# Mutating a minibinder against a Clostridium nuclease-domain protein

The target is the Phage-Barnase-EndoU-ColicinE5/D-RelE like nuclease 3 domain-containing protein from Clostridium.

Target sequence: MRSYYKAYKKVGKIETSLAEKIEVMCYGCVYISPGVIRHIIRRHSKQLSRNVKDNLINVIESILKDPDYIGTKIKENNRITIEFVKKVDSILLLGMEVDKDEGYIYVSTLYPITKSKIDNKIYGGKLLSCSIE

Starting binder sequence: QTWEEIVDEAQEKIDDIENKIEENKGDKKKVKKLKKEKKDVIKDAMKKFDSEKDFKKAVKAMYGGIFF

All structures and outcomes here are computed predictions, and none has been confirmed by experiment.

## Trial 1

Rank the binder carrying Asp15→Asn and Ala61→Ile against the reference, meaning the best design so far (here, the starting one). Which binds more strongly?

Prediction: The reference, by far. In its first helix, Asp15 forms a hydrogen bond with target His39 and a salt bridge with target Arg42. In its third, Ala61 rests against target Tyr4 and Lys6. The variant cannot be placed reliably on the target, and either the lost charge or the added bulk could be responsible.

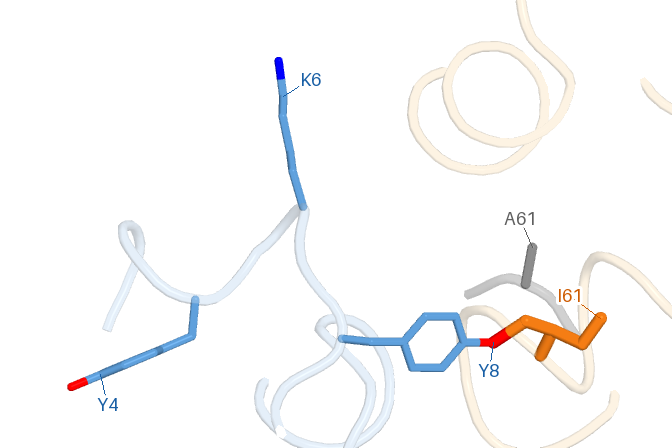
Binder Ala61→Ile, with the old side chain gray, the new one orange, and target Tyr4, Lys6 and Tyr8 blue. Here and below, any dashes link polar atoms that lie close in one sampled model; a bond that most other predictions lack is treated as absent in the text.

## Trial 2

A colleague thinks Glu4→Trp with Asp15→Glu makes the binder weaker than the reference. Is that true?

Prediction: Yes, binding is expected to be much weaker, and no dependable binding mode emerges. Binder Glu4 has no steady contact to lose, whereas Asp15 fits against target His39, Arg42 and Arg43. Glutamate keeps the charge but is longer, so reach may matter here, although the new tryptophan could also be at fault.

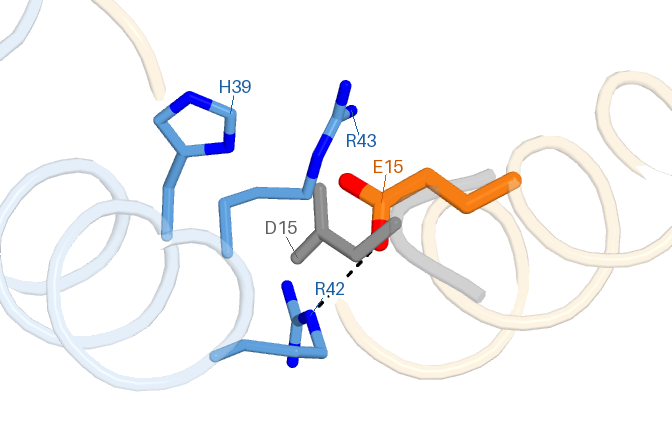
Binder Asp15→Glu beside target His39, Arg42 and Arg43.

## Trial 3

Will Asp15→His with Glu22→Asp let the binder engage the target more strongly?

Prediction: No, far less strongly, and its placement becomes uncertain. In the reference, Asp15 and Glu22 form salt bridges with target Arg42 and Arg43, respectively. Removing one acid and shortening the other plausibly spoils the match to this positively charged target helix.

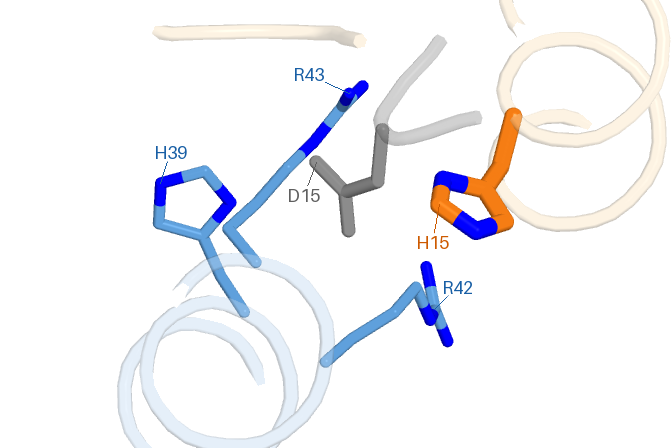
Binder Asp15→His with target His39, Arg42 and Arg43.

## Trial 4

Which binds more strongly, the reference or a variant with Phe49→Ile and Lys60→Asp?

Prediction: The reference appears much stronger. Its loop residue Phe49 lies against target Tyr4, and its Lys60 pairs with target Asp99 and Glu102. The variant has no trustworthy docked structure, but aspartate would probably repel those acids, and isoleucine gives up an aromatic contact.

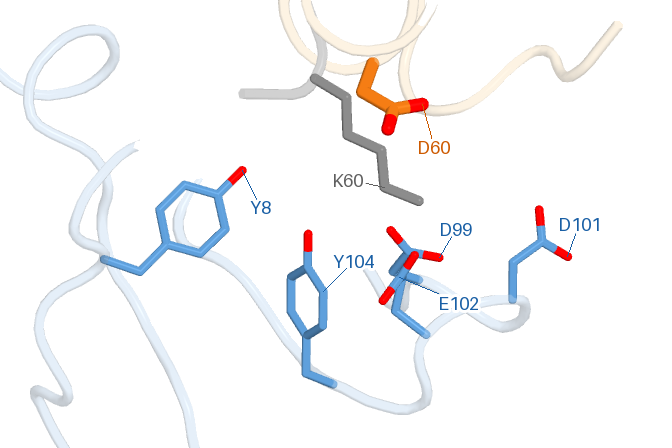
Binder Lys60→Asp, overlaid on the reference pose, near target Tyr8, Asp99 and Glu102.

## Trial 5

Is a colleague correct to expect poorer binding from the binder with Asp8→Glu and Gln11→Gly?

Prediction: No, modelled binding is far stronger, and both mutations enter the reference. Binder Glu8 keeps the salt bridges to target Arg38 and Arg42, and its longer side chain now also lies against Arg38. Binder Gln11 only grazes target His39 and Arg42, and glycine grazes just the latter.

Nearby, binder Asp15 gains packing with target His39, as does binder Asn19 with target Arg43. The helix may settle more snugly, but neither mutation can be credited alone.

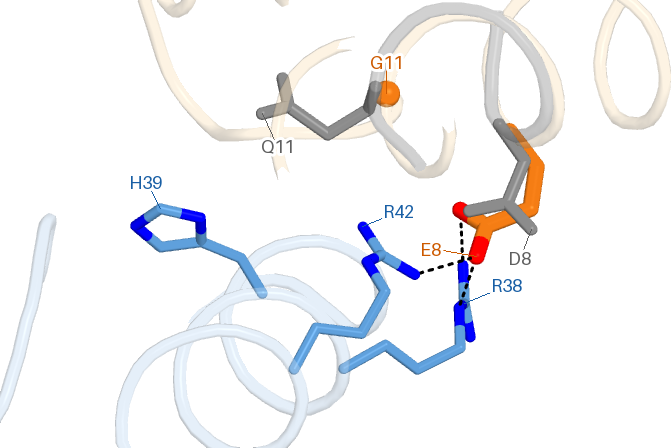
Binder Asp8→Glu and Gln11→Gly with target Arg38, His39 and Arg42.

## Trial 6

Will Gly11→Asn with Asp15→Asn strengthen the binder's hold?

Prediction: No, the computed hold is weaker, and the binder sits differently. Its Asn11 hydrogen-bonds to target Arg43 and Tyr111. Its Asn15 still touches target His39 but bonds to target Thr109, losing aspartate's hydrogen bond to His39 and salt bridge to Arg42. The new neutral contacts apparently do not make up for the old arrangement.

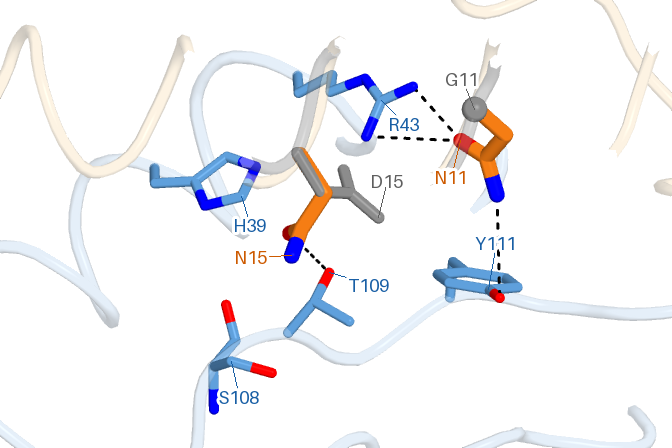
Binder Asp15→Asn and Gly11→Asn, with the old binder overlaid on the new pose, near target His39, Arg43, Thr109 and Tyr111.

## Trial 7

Rank the Glu8→Asp, Asn19→Glu variant against the reference: which is the stronger binder?

Prediction: The reference, by a wide margin. Binder Asp8 bridges to target Arg38 but no longer to Arg42. Binder Asn19 hydrogen-bonds to target Arg43 and the Arg42 backbone, while its replacement scarcely reaches Arg43. Binder Glu22 also loses its salt bridge. Unlike an amide, a carboxylate cannot donate a hydrogen bond, which may explain why an extra acid does not help.

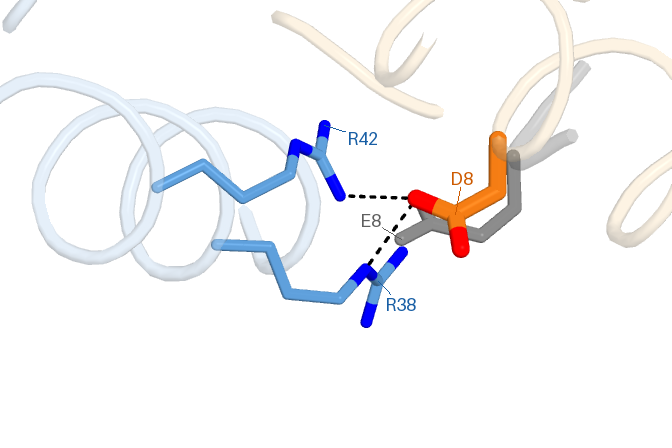
Binder Glu8→Asp beside target Arg38 and Arg42.

## Trial 8

A colleague suspects that Asp15→Trp with Asp54→Tyr weakens the binder. Do you agree?

Prediction: Yes, it looks far weaker, with no reliable fit to the target. Tryptophan puts a large, uncharged ring system where binder Asp15 bonds to target His39 and Arg42, probably crowding the site. Binder Asp54 touches target Tyr4, so added bulk there could contribute too.

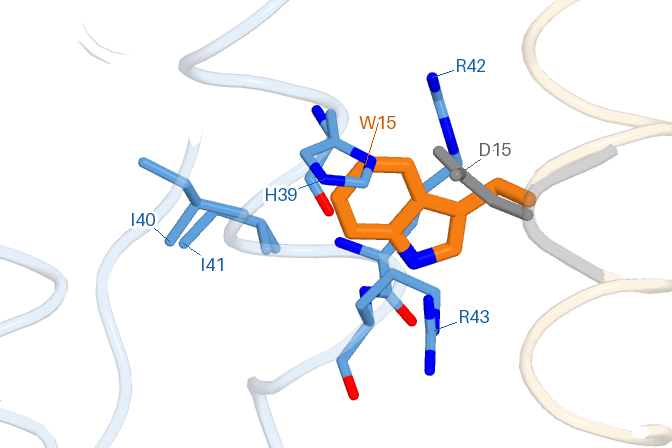
Binder Asp15→Trp, overlaid on the reference pose, near target His39, Arg42 and Arg43.

## Trial 9

Will the binder engage more strongly with Gly11→Ser and Lys60→Gln?

Prediction: No, much less strongly. Binder Ser11 gains a hydrogen bond to target Arg42. Binder Gln60 retains the backbone hydrogen bond with target Tyr8, but lysine's salt bridge to target Asp99 becomes an ordinary hydrogen bond. Binder Met62 also loses its packing against target Gly35. These losses may outweigh the new bond.

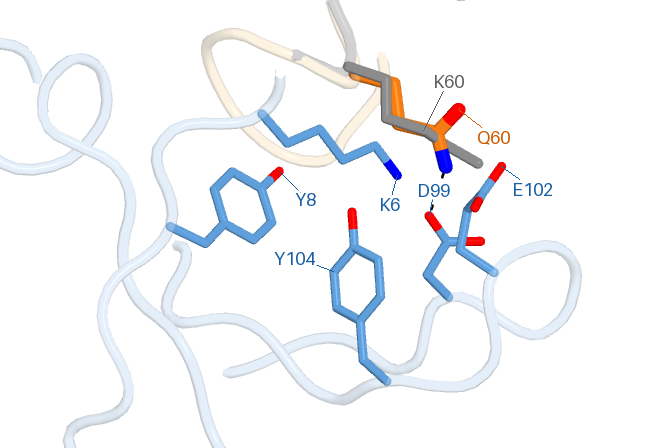
Binder Lys60→Gln with target Tyr8, Asp99 and Glu102.

## Trial 10

Which holds the target more tightly, the reference or its Glu8→Asp, Glu12→Ile variant?

Prediction: The reference is expected to bind far more tightly. Binder position 12 leans on target Arg42 with either side chain, though isoleucine offers no negative charge. Binder Asp8 again misses the Arg42 salt bridge, and binder Asn19 loses packing with target Arg43. Aspartate reaches both Arg38 and Arg42 in the starting design, so its shortfall seems to depend on its neighbours.

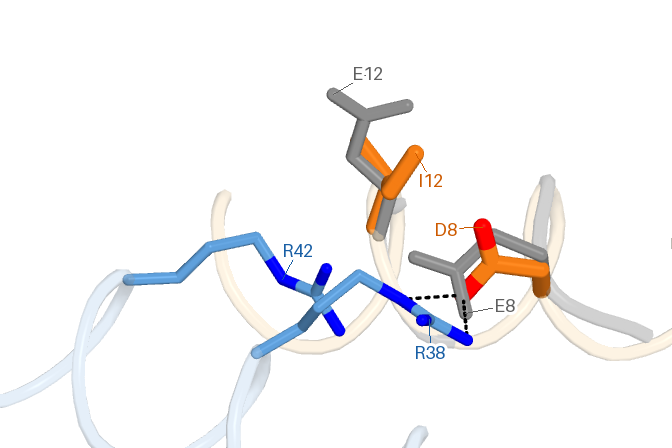
Binder Glu8→Asp and Glu12→Ile beside target Arg38 and Arg42.

## Trial 11

Is it true, as a colleague thinks, that the Asn19→Gln, Asp54→Tyr variant binds more poorly than the reference?

Prediction: Yes, far more poorly, and its position on the target is unresolved. Glutamine keeps the amide of binder Asn19 but may carry it too far to bond with target Arg42 and Arg43. Binder Tyr54, replacing a neighbour of target Tyr4 as in trial 8, is an equally possible cause.

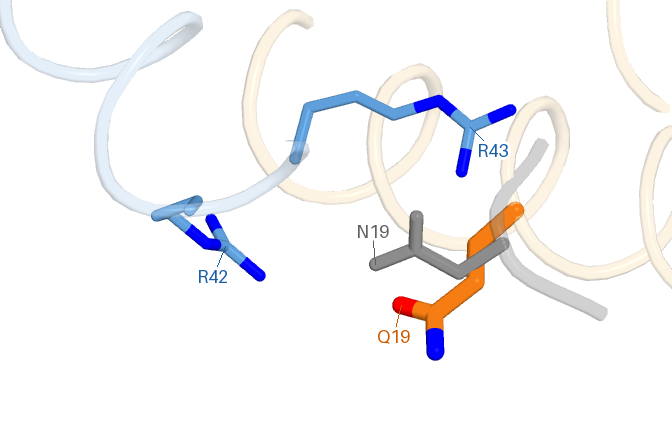
Binder Asn19→Gln with target Arg42 and Arg43.

## Trial 12

Will Asp15→Thr with Lys60→Ser improve the binder's grip?

Prediction: No, the modelled grip is much weaker, and no convincing complex forms. Small neutral side chains replace two salt-bridging binder residues: Asp15, paired with target Arg42, and Lys60, paired with target Asp99. Hydroxyl groups probably cannot supply the same attraction.

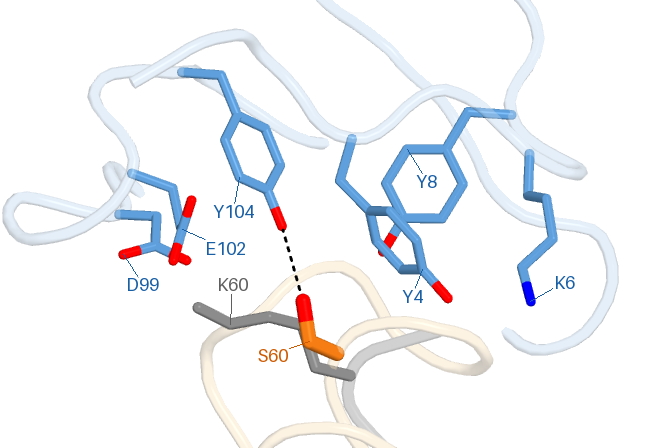
Binder Lys60→Ser near target Tyr8, Asp99 and Glu102.

## Trial 13

Rank the binder with Asp15→Glu and Tyr63→Phe against the reference: which binds better?

Prediction: The reference, by a long way, and the variant's placement is unreliable. Binder Tyr63 sits against target Gly35 and hydrogen-bonds to target Arg42, but phenylalanine lacks its hydroxyl. Binder Asp15 engages the same arginine, so both of these conservative mutations may disturb one polar network.

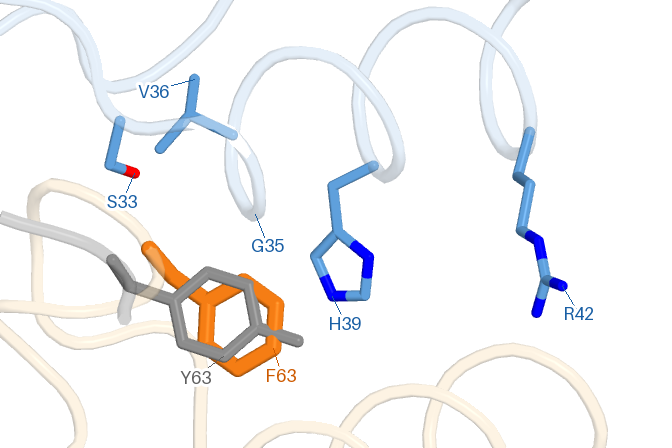
Binder Tyr63→Phe with target Gly35, His39 and Arg42.

## Trial 14

A colleague expects the binder to lose affinity with Asp15→Thr and Ile66→Met. What is your opinion?

Prediction: The computed loss is indeed large, with no settled binding mode. Binder Ile66, in the terminal loop, has no consistent target partner. Suspicion therefore falls mainly on losing the bonds from binder Asp15 to target His39 and Arg42, although that mutation is not tested alone.

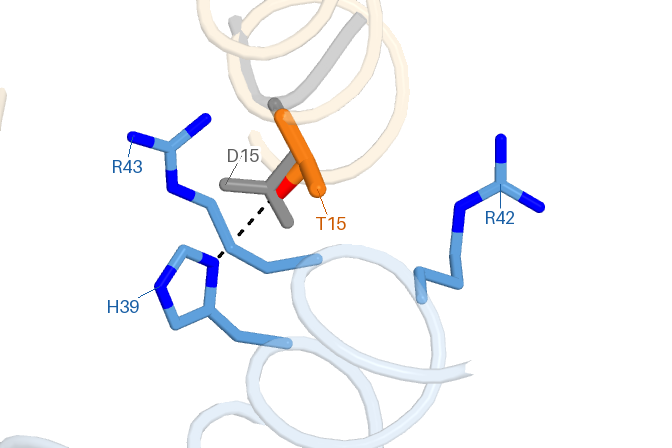
Binder Asp15→Thr beside target His39, Arg42 and Arg43.

## Trial 15

Will Lys57→Asp with Ala61→Ser let the binder attach more strongly?

Prediction: No, far less strongly. Both positions, in the binder's third helix, touch target Tyr4 before and after, so the contacts do not explain the drop. Aspartate and serine generally favor helices less than lysine and alanine do, which is one possible cause.

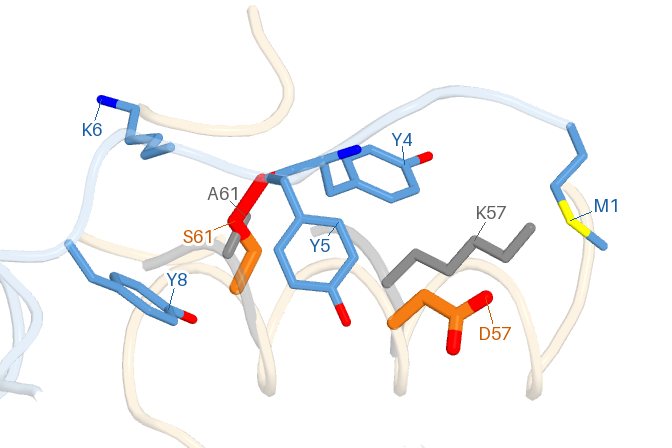
Binder Ala61→Ser and Lys57→Asp near target Met1, Tyr4 and Lys6.

## Trial 16

Which binds more strongly, the Phe49→Ile, Ile66→Glu variant or the reference?

Prediction: The reference appears far stronger, and the variant cannot be docked with confidence. Binder Ile66 has no stable contact to give up, whereas Phe49 meets target Tyr4. Together with trial 4, this suggests that the aromatic ring matters, though the new acid may also cost something.

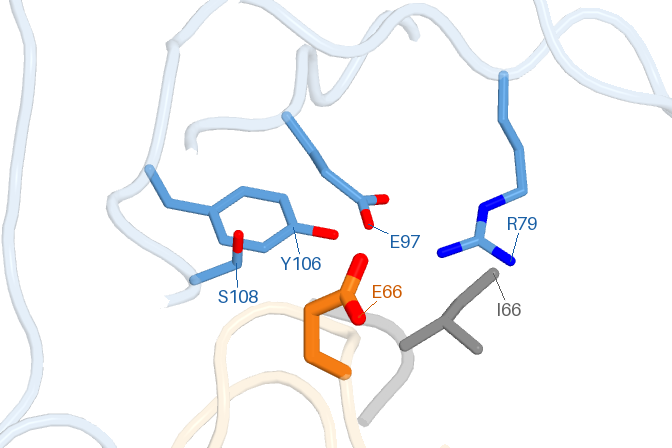
Binder Ile66→Glu, overlaid on the reference pose, near target Arg79, Glu97, Tyr106 and Ser108.

## Trial 17

Does the binder with Ile66→Val and Phe67→Asp bind more poorly, as a colleague believes?

Prediction: No, it is expected to bind more strongly, and it becomes the reference. Neither original loop residue contacts the target steadily. Now binder Val66 rests on target His39, while binder Asp67 just brushes target Arg79.

Binder Met62 and Tyr63 gain packing with target Pro34 and His39, respectively. In exchange, binder Ala61 loses its contact with target Tyr4, and Met62 its backbone hydrogen bond to target Ser33. Better coverage of His39 may explain the gain, which belongs to the two mutations jointly.

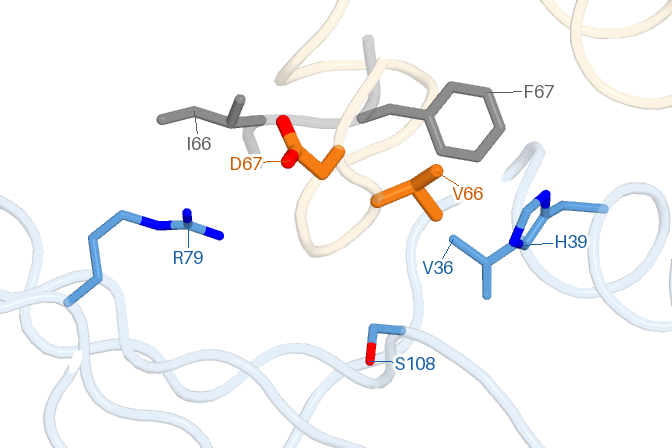
Binder Ile66→Val and Phe67→Asp, with the old binder overlaid on the new pose, near target Val36, His39, Arg79 and Ser108.

## Trial 18

Will Ala58→Arg with Tyr63→Leu let the binder engage the target more strongly?

Prediction: No, much less strongly, and without a credible bound arrangement. Binder Ala58 lies against target Tyr4, where arginine may be too large. Leucine lacks both the ring that binder Tyr63 sets against target Gly35 and His39 and the hydroxyl it offers target Arg42.

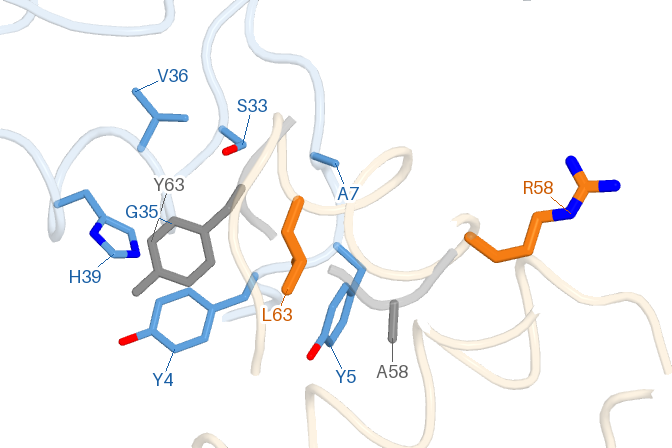
Binder Tyr63→Leu and Ala58→Arg with target Tyr4, Gly35 and His39.

## The best design and what the target wants

The best design comes from trial 17 and carries Asp8→Glu, Gln11→Gly, Ile66→Val and Phe67→Asp. Its interface is modelled with confidence, and its predicted binding is far stronger than that of the starting design.

Final binder sequence: QTWEEIVEEAGEKIDDIENKIEENKGDKKKVKKLKKEKKDVIKDAMKKFDSEKDFKKAVKAMYGGVDF

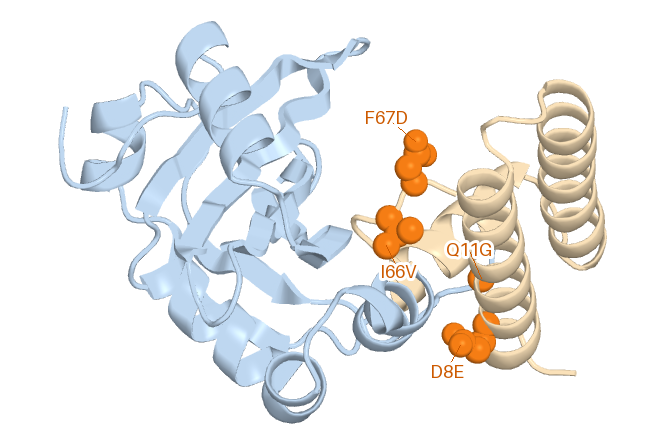
The final complex, with the target pale blue, the binder pale orange and the side chains that differ from the start as orange spheres.

Because every trial pairs two mutations, preferences at single positions are inferences. Along the binder's first helix, the predictions favor acids facing target Arg38, His39, Arg42 and Arg43. Binder Glu8, Asp15 and Glu22 supply salt bridges, Glu12 and Glu18 add packing, and the short amide of Asn19 supplies hydrogen bonds. The best designs pair Glu8 with glycine at position 11. Every variant that replaces Asp15 fares worse, even with glutamate.

Around target Tyr4, the predictions favor keeping the binder's aromatic Phe49, its Lys57 and its small Ala58 and Ala61, while target Asp99 suits the positive charge of binder Lys60. Binder Met62, Tyr63 and Val66 cover target Pro34, Gly35 and His39, with the tyrosine also bonding to target Arg42.

The changes to avoid are those that neutralize or reverse a salt-bridging charge, alter the reach of a well-placed polar group, or put bulk where a small side chain already meets the target. In these predictions, a new hydrogen bond does not make up for a lost salt bridge.